# Side-chain swaps in a minibinder against a Butyricicoccus MarR-type protein

The target is an HTH marR-type domain-containing protein from Butyricicoccus. Its site combines a hydrophobic, largely aromatic patch, a helix bearing several basic side chains, and a short loop with accessible backbone groups.

Target sequence: MGERRLHMNQRDKERENQLIVEYFQTMDTYRRLNWDSLLKGVSGREVQFLKTIERFHWTHPEVPGVYVNDLAEKLGVTKSAVSKMLRHLEERGLIERRVDPDNRRNTFVCLTEEGFAMGERQRENYDAFLMRVVDSLGETRYLDIVAGMREMAQCMARELEWANENKKTEEET

The starting design is a helical minibinder of 68 residues: MTLEEVHKKADDNFFKGLDQLVKARKEREEKGKEPLTDDEFYDIIDELLIFTMFFGGFGVDLLVAKIL

The binder meets the site through its first two helices and the loop after helix 2. All structures and outcomes here are computed from models of the complex, and none is measured. Each candidate carries one or more swaps in the running best, initially the starting design, and is compared with it.

## The target loop and the aromatic patch

The first candidate carries F41→D in helix 2, and predicted affinity decreases. The phenylalanine rests against G76 in the target loop, whereas aspartate finds no lasting partner. Nearby, binder D38 loses its contact with target V77 and its hydrogen bond to the backbone of target T78. A short, charged side chain probably covers this loop poorly.

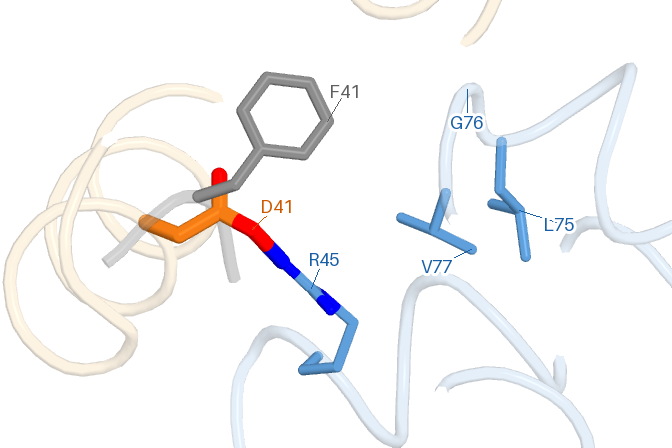
F41→D beside target R45, L75, G76 and V77, with the old side chain gray, the new one orange and target residues blue. The close-ups each come from a single predicted structure, whose polar contacts are dashed; some don't hold up in repeat predictions, and the text doesn't count them.

Combining L18→G and V22→N in helix 1 with F55→L in the binder loop gives a candidate predicted to bind worse. Glycine gives up a marginal contact with target K74 and L75, and asparagine trades contact with target G76 for a hydrogen bond to the K74 backbone. Leucine fails to retain the phenylalanine's contacts with target Y30 and W35. Lost aromatic packing and glycine's low helix propensity are both plausible causes.

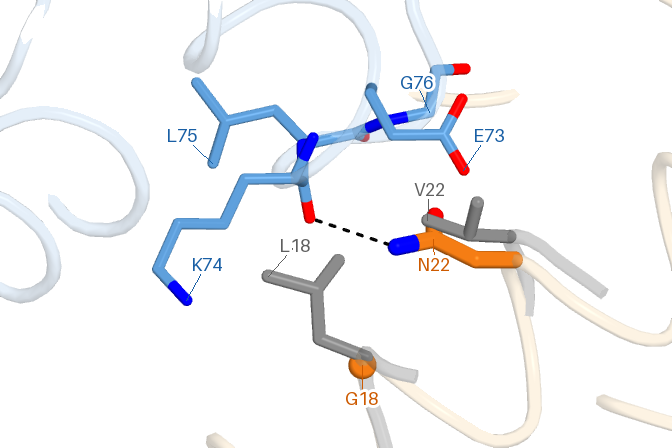
V22→N and L18→G with target E73, K74, L75 and G76.

With H7→E and R25→Y in helix 1 and F54→W in helix 2, the modelled interaction gets weaker. Histidine lies against target R123 and hydrogen-bonds to D127, while glutamate brings a negative charge close to that same aspartate. Tyrosine loses the arginine's hydrogen bond to the target G76 backbone. Tryptophan keeps target W35, Y126 and F129 but loses L38, and binder F55 separates from target W35. Charge repulsion may contribute, although it is not isolated.

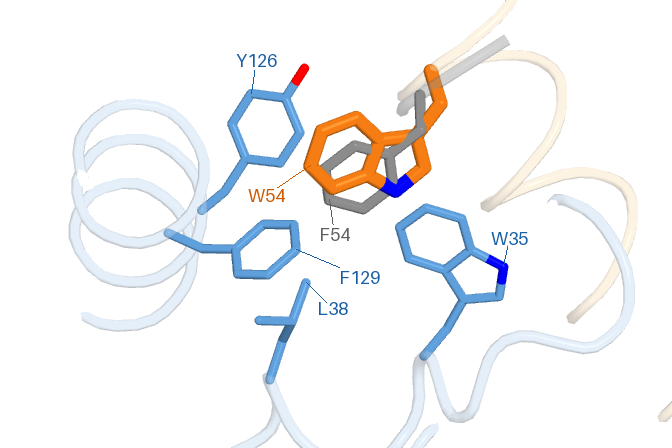
F54→W among target W35, L38, Y126 and F129.

The helix 1 swap D19→E leaves predicted affinity about the same. Aspartate forms a salt bridge with target K74, which the longer glutamate only grazes. This ion pair appears to add little, and the starting design remains the running best.

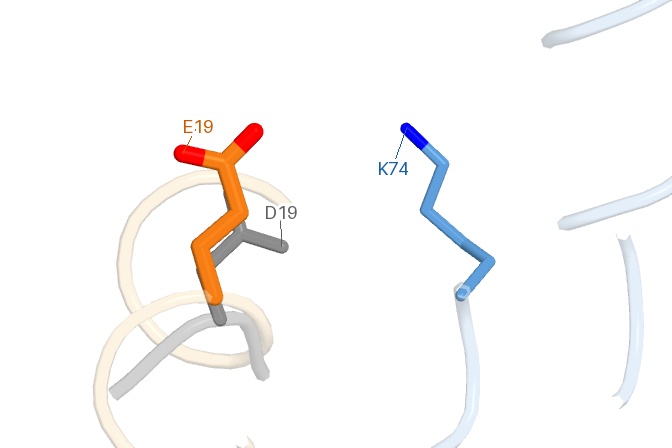
D19→E next to target K74.

## The basic helix and its surroundings

Together, F14→K in helix 1 and D39→S and D46→H in helix 2 are computed to be unfavorable. Lysine replaces a ring lying along target K51 and only brushes Q48 and K51. Serine hydrogen-bonds to target R45 in place of a salt bridge. Histidine leaves target L39 and Q48 for a hydrogen bond to D36, and binder L49 also loses target K51. The new polar contacts seem not to repay the lost packing and charge pairing.

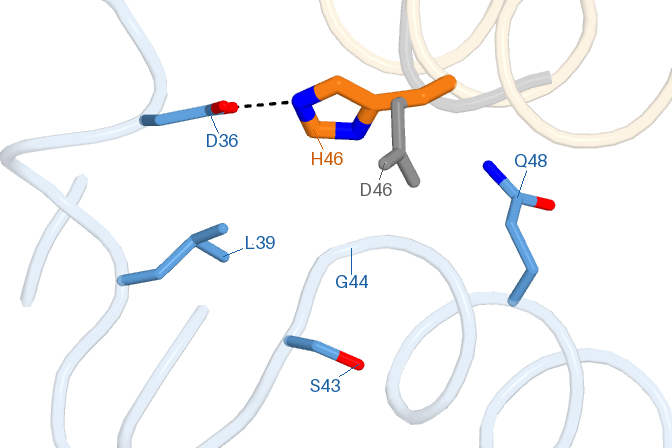
D46→H with target D36, L39, S43, G44 and Q48.

A candidate with L3→N and L18→R in helix 1 and D43→G in helix 2 is predicted to bind about as well, and is not kept. Asparagine gains a hydrogen bond to target D127, and arginine bonds to target T52 and the K74 backbone. Glycine, however, removes a salt bridge to target R45, while binder Y42 and D46 lose their hydrogen bonds to target Q48. Gains and losses may cancel.

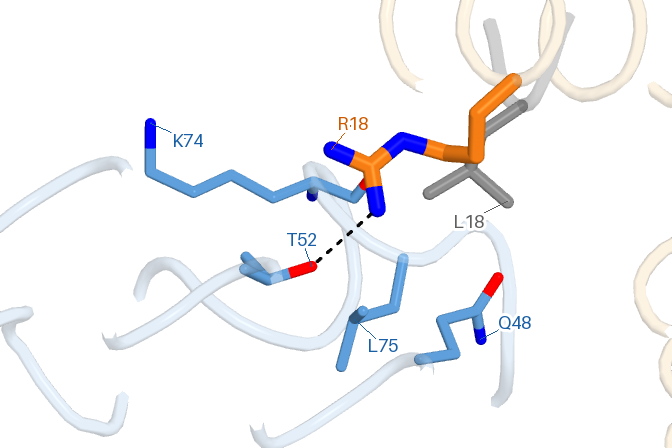
L18→R with target Q48, T52, K74 and L75.

F54→N, at the end of helix 2, is computed to be neutral and is not carried forward. Phenylalanine nestles among target W35, L38, Y126 and F129. Asparagine retains W35 and hydrogen-bonds to Y126, although binder F55 loses its own contact with W35. The new bond perhaps offsets the smaller hydrophobic surface.

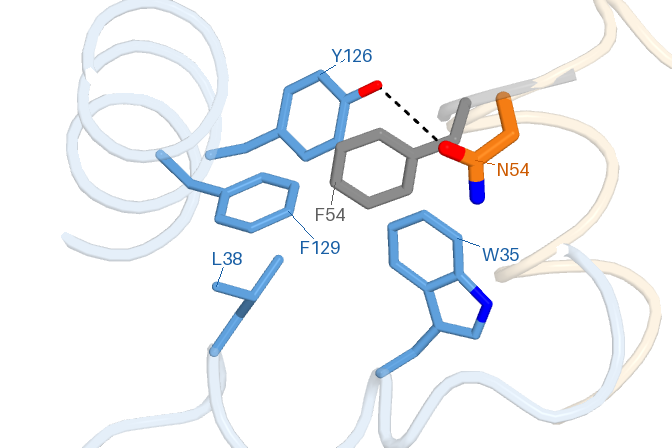
F54→N among target W35, L38, Y126 and F129.

## Helix 2 from the target loop to Y126

The modelled interaction is essentially unchanged by D39→S, F41→W and L49→K, all in helix 2. Serine loses the salt bridge to target R45, and lysine gives up the leucine's packing against target K51 and Y126. Tryptophan stays on target G76 and adds a hydrogen bond to the L75 backbone. Elsewhere, binder D38 releases target V77 and T78 while binder E47 pairs with target R31. The running best stands.

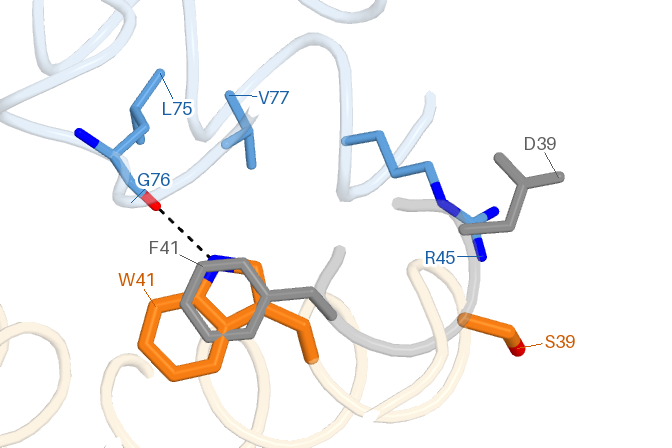
F41→W and D39→S with target R45, L75, G76 and V77.

For F14→Q, F41→W and Y42→L, predicted affinity again holds level, so none is retained. Glutamine hydrogen-bonds to target Q48 and K51, and tryptophan to the backbone of target L75 and G76. Leucine keeps the tyrosine's contacts with target R45 and V77 but loses F49 and the main-chain bond to Q48. Binder D11 gains a salt bridge to target R123 as binder D39 loses its bridge to target R45. Added hydrogen bonds thus need not improve a prediction.

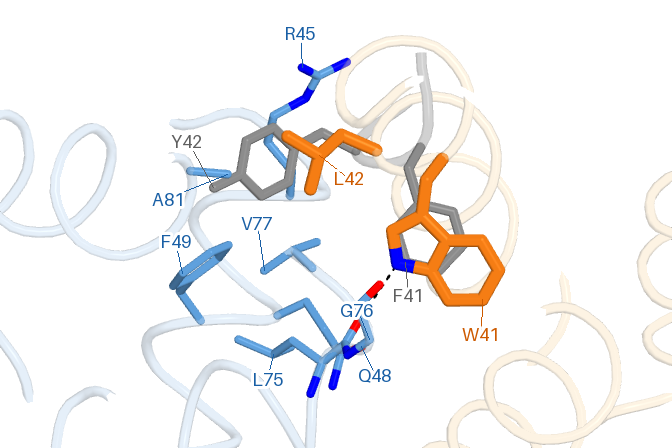
Y42→L and F41→W with target R45, Q48, F49, L75, G76 and V77.

The next candidate combines D38→N and M53→R in helix 2 with L62→S in helix 3, and predicted affinity increases. Arginine preserves the methionine's contact with target Y126 and adds a salt bridge to D127, a natural fit for a long aliphatic stem with a positive tip. Asparagine stays against target V77 but lacks the aspartate's hydrogen bonds to T78 in this model. Binder position 62 has no stable target contact before or after, and binder E47 gains a salt bridge to target R31. The arginine is an attractive explanation, but no candidate tests it alone. All three swaps enter the running best.

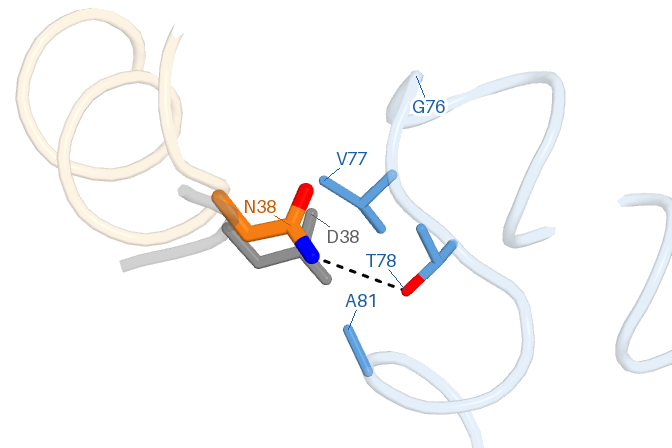
D38→N beside target G76, V77, T78 and A81.

## The two ends of helix 2

Adding F14→Y, F41→Y and D43→N makes no appreciable difference to predicted binding, and the running best is unchanged. Binder Y14 lies against target K51 as phenylalanine does. Binder Y41 shifts from target G76 to L75 and V77, with a hydrogen bond to the L75 backbone. Asparagine forfeits the salt bridge to target R45, and the bridges to target K74 and R31 also disappear, possibly offsetting the loop contacts.

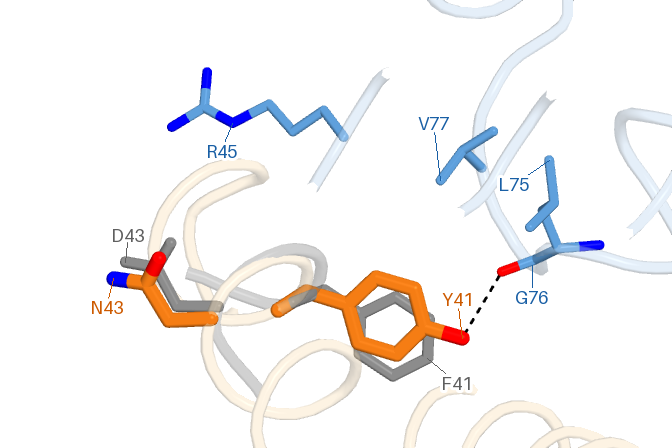
F41→Y and D43→N with target R45, L75, G76 and V77.

With the single swap F55→V, the modelled interaction gets much weaker. Phenylalanine reaches from the binder loop to target Y30 and W35, whereas valine holds neither. The short, branched side chain presumably cannot match the reach and flat surface of a ring. This agrees with the earlier leucine variant, which loses the same contacts despite being hydrophobic.

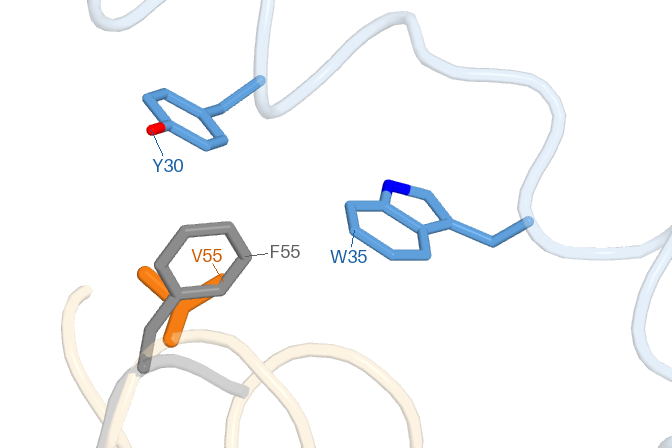
F55→V with target Y30 and W35.

F41→Q alone is computed to be favorable and joins the running best. Glutamine contacts target V77 as well as G76. Helix 1 also adjusts: binder V22 moves from target G76 to K74, and binder R25 exchanges its hydrogen bond to the target G76 backbone for bonds to the backbone of E73 and K74. Given the aspartate result, polarity alone is an unlikely explanation. A flexible, uncharged side chain long enough to reach the loop may simply fit better.

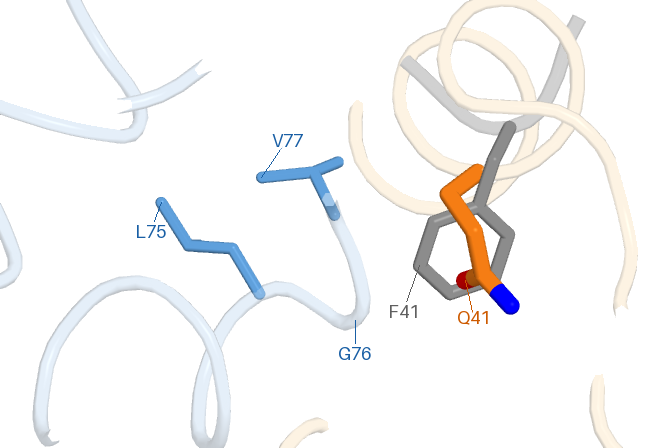
F41→Q beside target L75, G76 and V77.

## Around target R45, K51 and V77

A candidate bearing D39→Q, Y42→H and F55→K is predicted to bind far worse. In the running best, these positions supply a salt bridge to target R45, packing against target R45, F49 and V77, and contact with target Y30 and W35, respectively. The variant cannot be placed reliably on the target, so its contacts are unknown. Removal of binder F55 is a likely contributor, given the valine result.

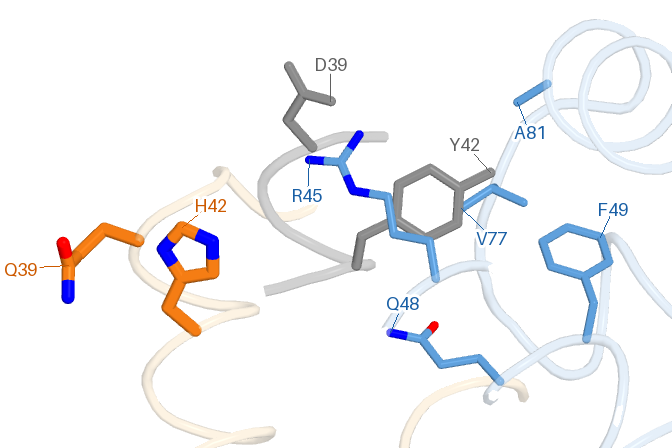
Y42→H and D39→Q, with the variant overlaid on the earlier design's pose, near target R45, Q48, F49, V77 and A81.

On introducing F15→Y in helix 1 with D39→S and L49→S in helix 2, predicted affinity decreases sharply. Phenylalanine spans target K51, T52 and R55, but tyrosine retains only R55. The serines make only glancing contacts, losing the salt bridge to target R45 and the leucine's packing against target K51. Since D39→S also occurs in a neutral candidate, reduced nonpolar cover around target K51 is a reasonable suspect, though unproven.

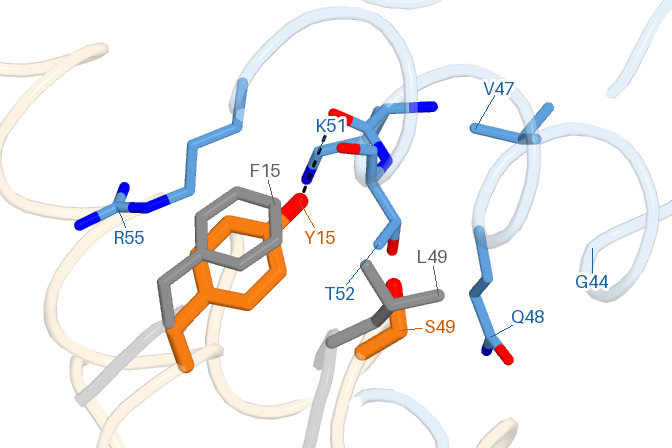
F15→Y and L49→S with target G44, V47, Q48, K51, T52 and R55.

With N13→L in helix 1, Y42→F in helix 2 and F58→M in the following loop, the modelled interaction gets stronger, and this candidate becomes the running best. Phenylalanine keeps the tyrosine's contacts with target R45, F49 and V77 and its main-chain hydrogen bond to Q48. Binder positions 13 and 58 have no persistent target contact in either form. The contacts do not explain the gain.

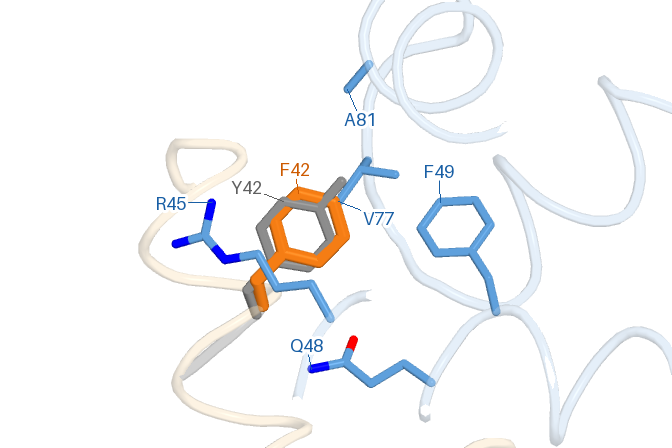
Y42→F among target R45, Q48, F49, V77 and A81.

V6→A in helix 1, together with the reversions N38→D and Q41→F, is computed to be unfavorable. Binder position 6 stays out of the interface. At position 38, asparagine and aspartate here both contact target V77, T78 and A81 and hydrogen-bond to T78. Phenylalanine loses target V77, and binder V22 and R25 shift back toward target G76. This largely undoes the changes seen with F41→Q, suggesting that position 41 is the main cause.

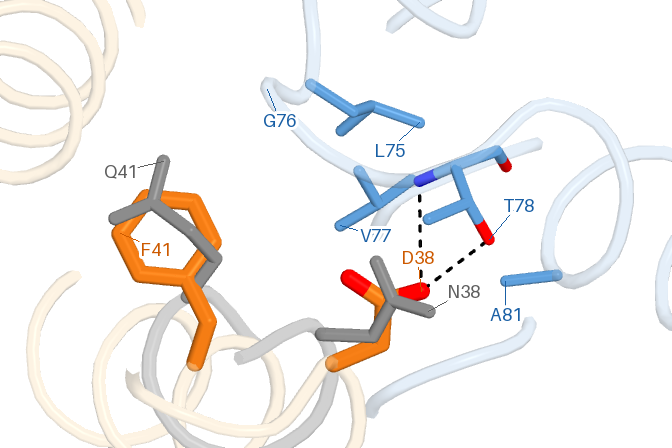
N38→D and Q41→F with target L75, G76, V77, T78 and A81.

## The whole interface

The best design overall carries N13→L, D38→N, F41→Q, Y42→F, M53→R, F58→M and L62→S. It is predicted to bind far better than the starting design, and its interface is modelled with confidence.

Final sequence: MTLEEVHKKADDLFFKGLDQLVKARKEREEKGKEPLTNDEQFDIIDELLIFTRFFGGMGVDSLVAKIL

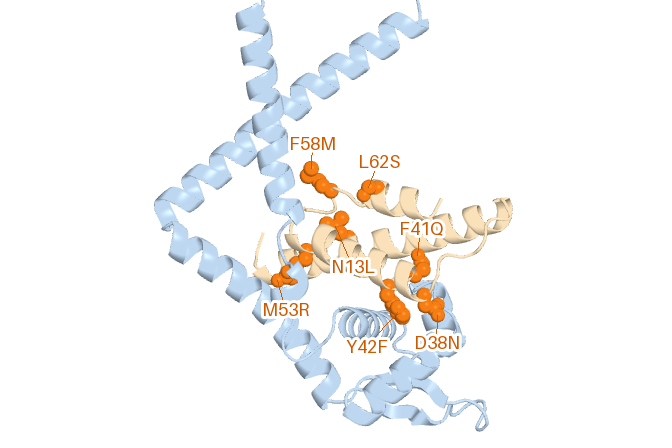
The final complex, with the target pale blue, the binder pale orange and side chains that differ from the start as orange spheres.

The predictions most clearly favor phenylalanine at binder position 55, against target Y30 and W35, and glutamine at position 41, against target G76 and V77. Single swaps support both. Binder F54 also sits in the aromatic patch, but tolerates asparagine.

Combined swaps give more tentative support to nonpolar side chains at binder positions 15 and 49 around target K51, phenylalanine at 42 against target R45, F49 and V77, and arginine at 53 beside target Y126 and D127. Binder aspartates 11, 12, 19, 39 and 43 complement the target's basic residues, although the salt bridges from 19, 39 and 43 can each be lost in candidates with little predicted change.

The predictions argue against an aliphatic or charged replacement for binder F55 and against aspartate at 41. Less certainly, they disfavor an acid near target D127 and the removal of packing around target K51. Overall, they favor a binder that keeps its aromatic contacts intact and meets the target loop with a long, uncharged amide.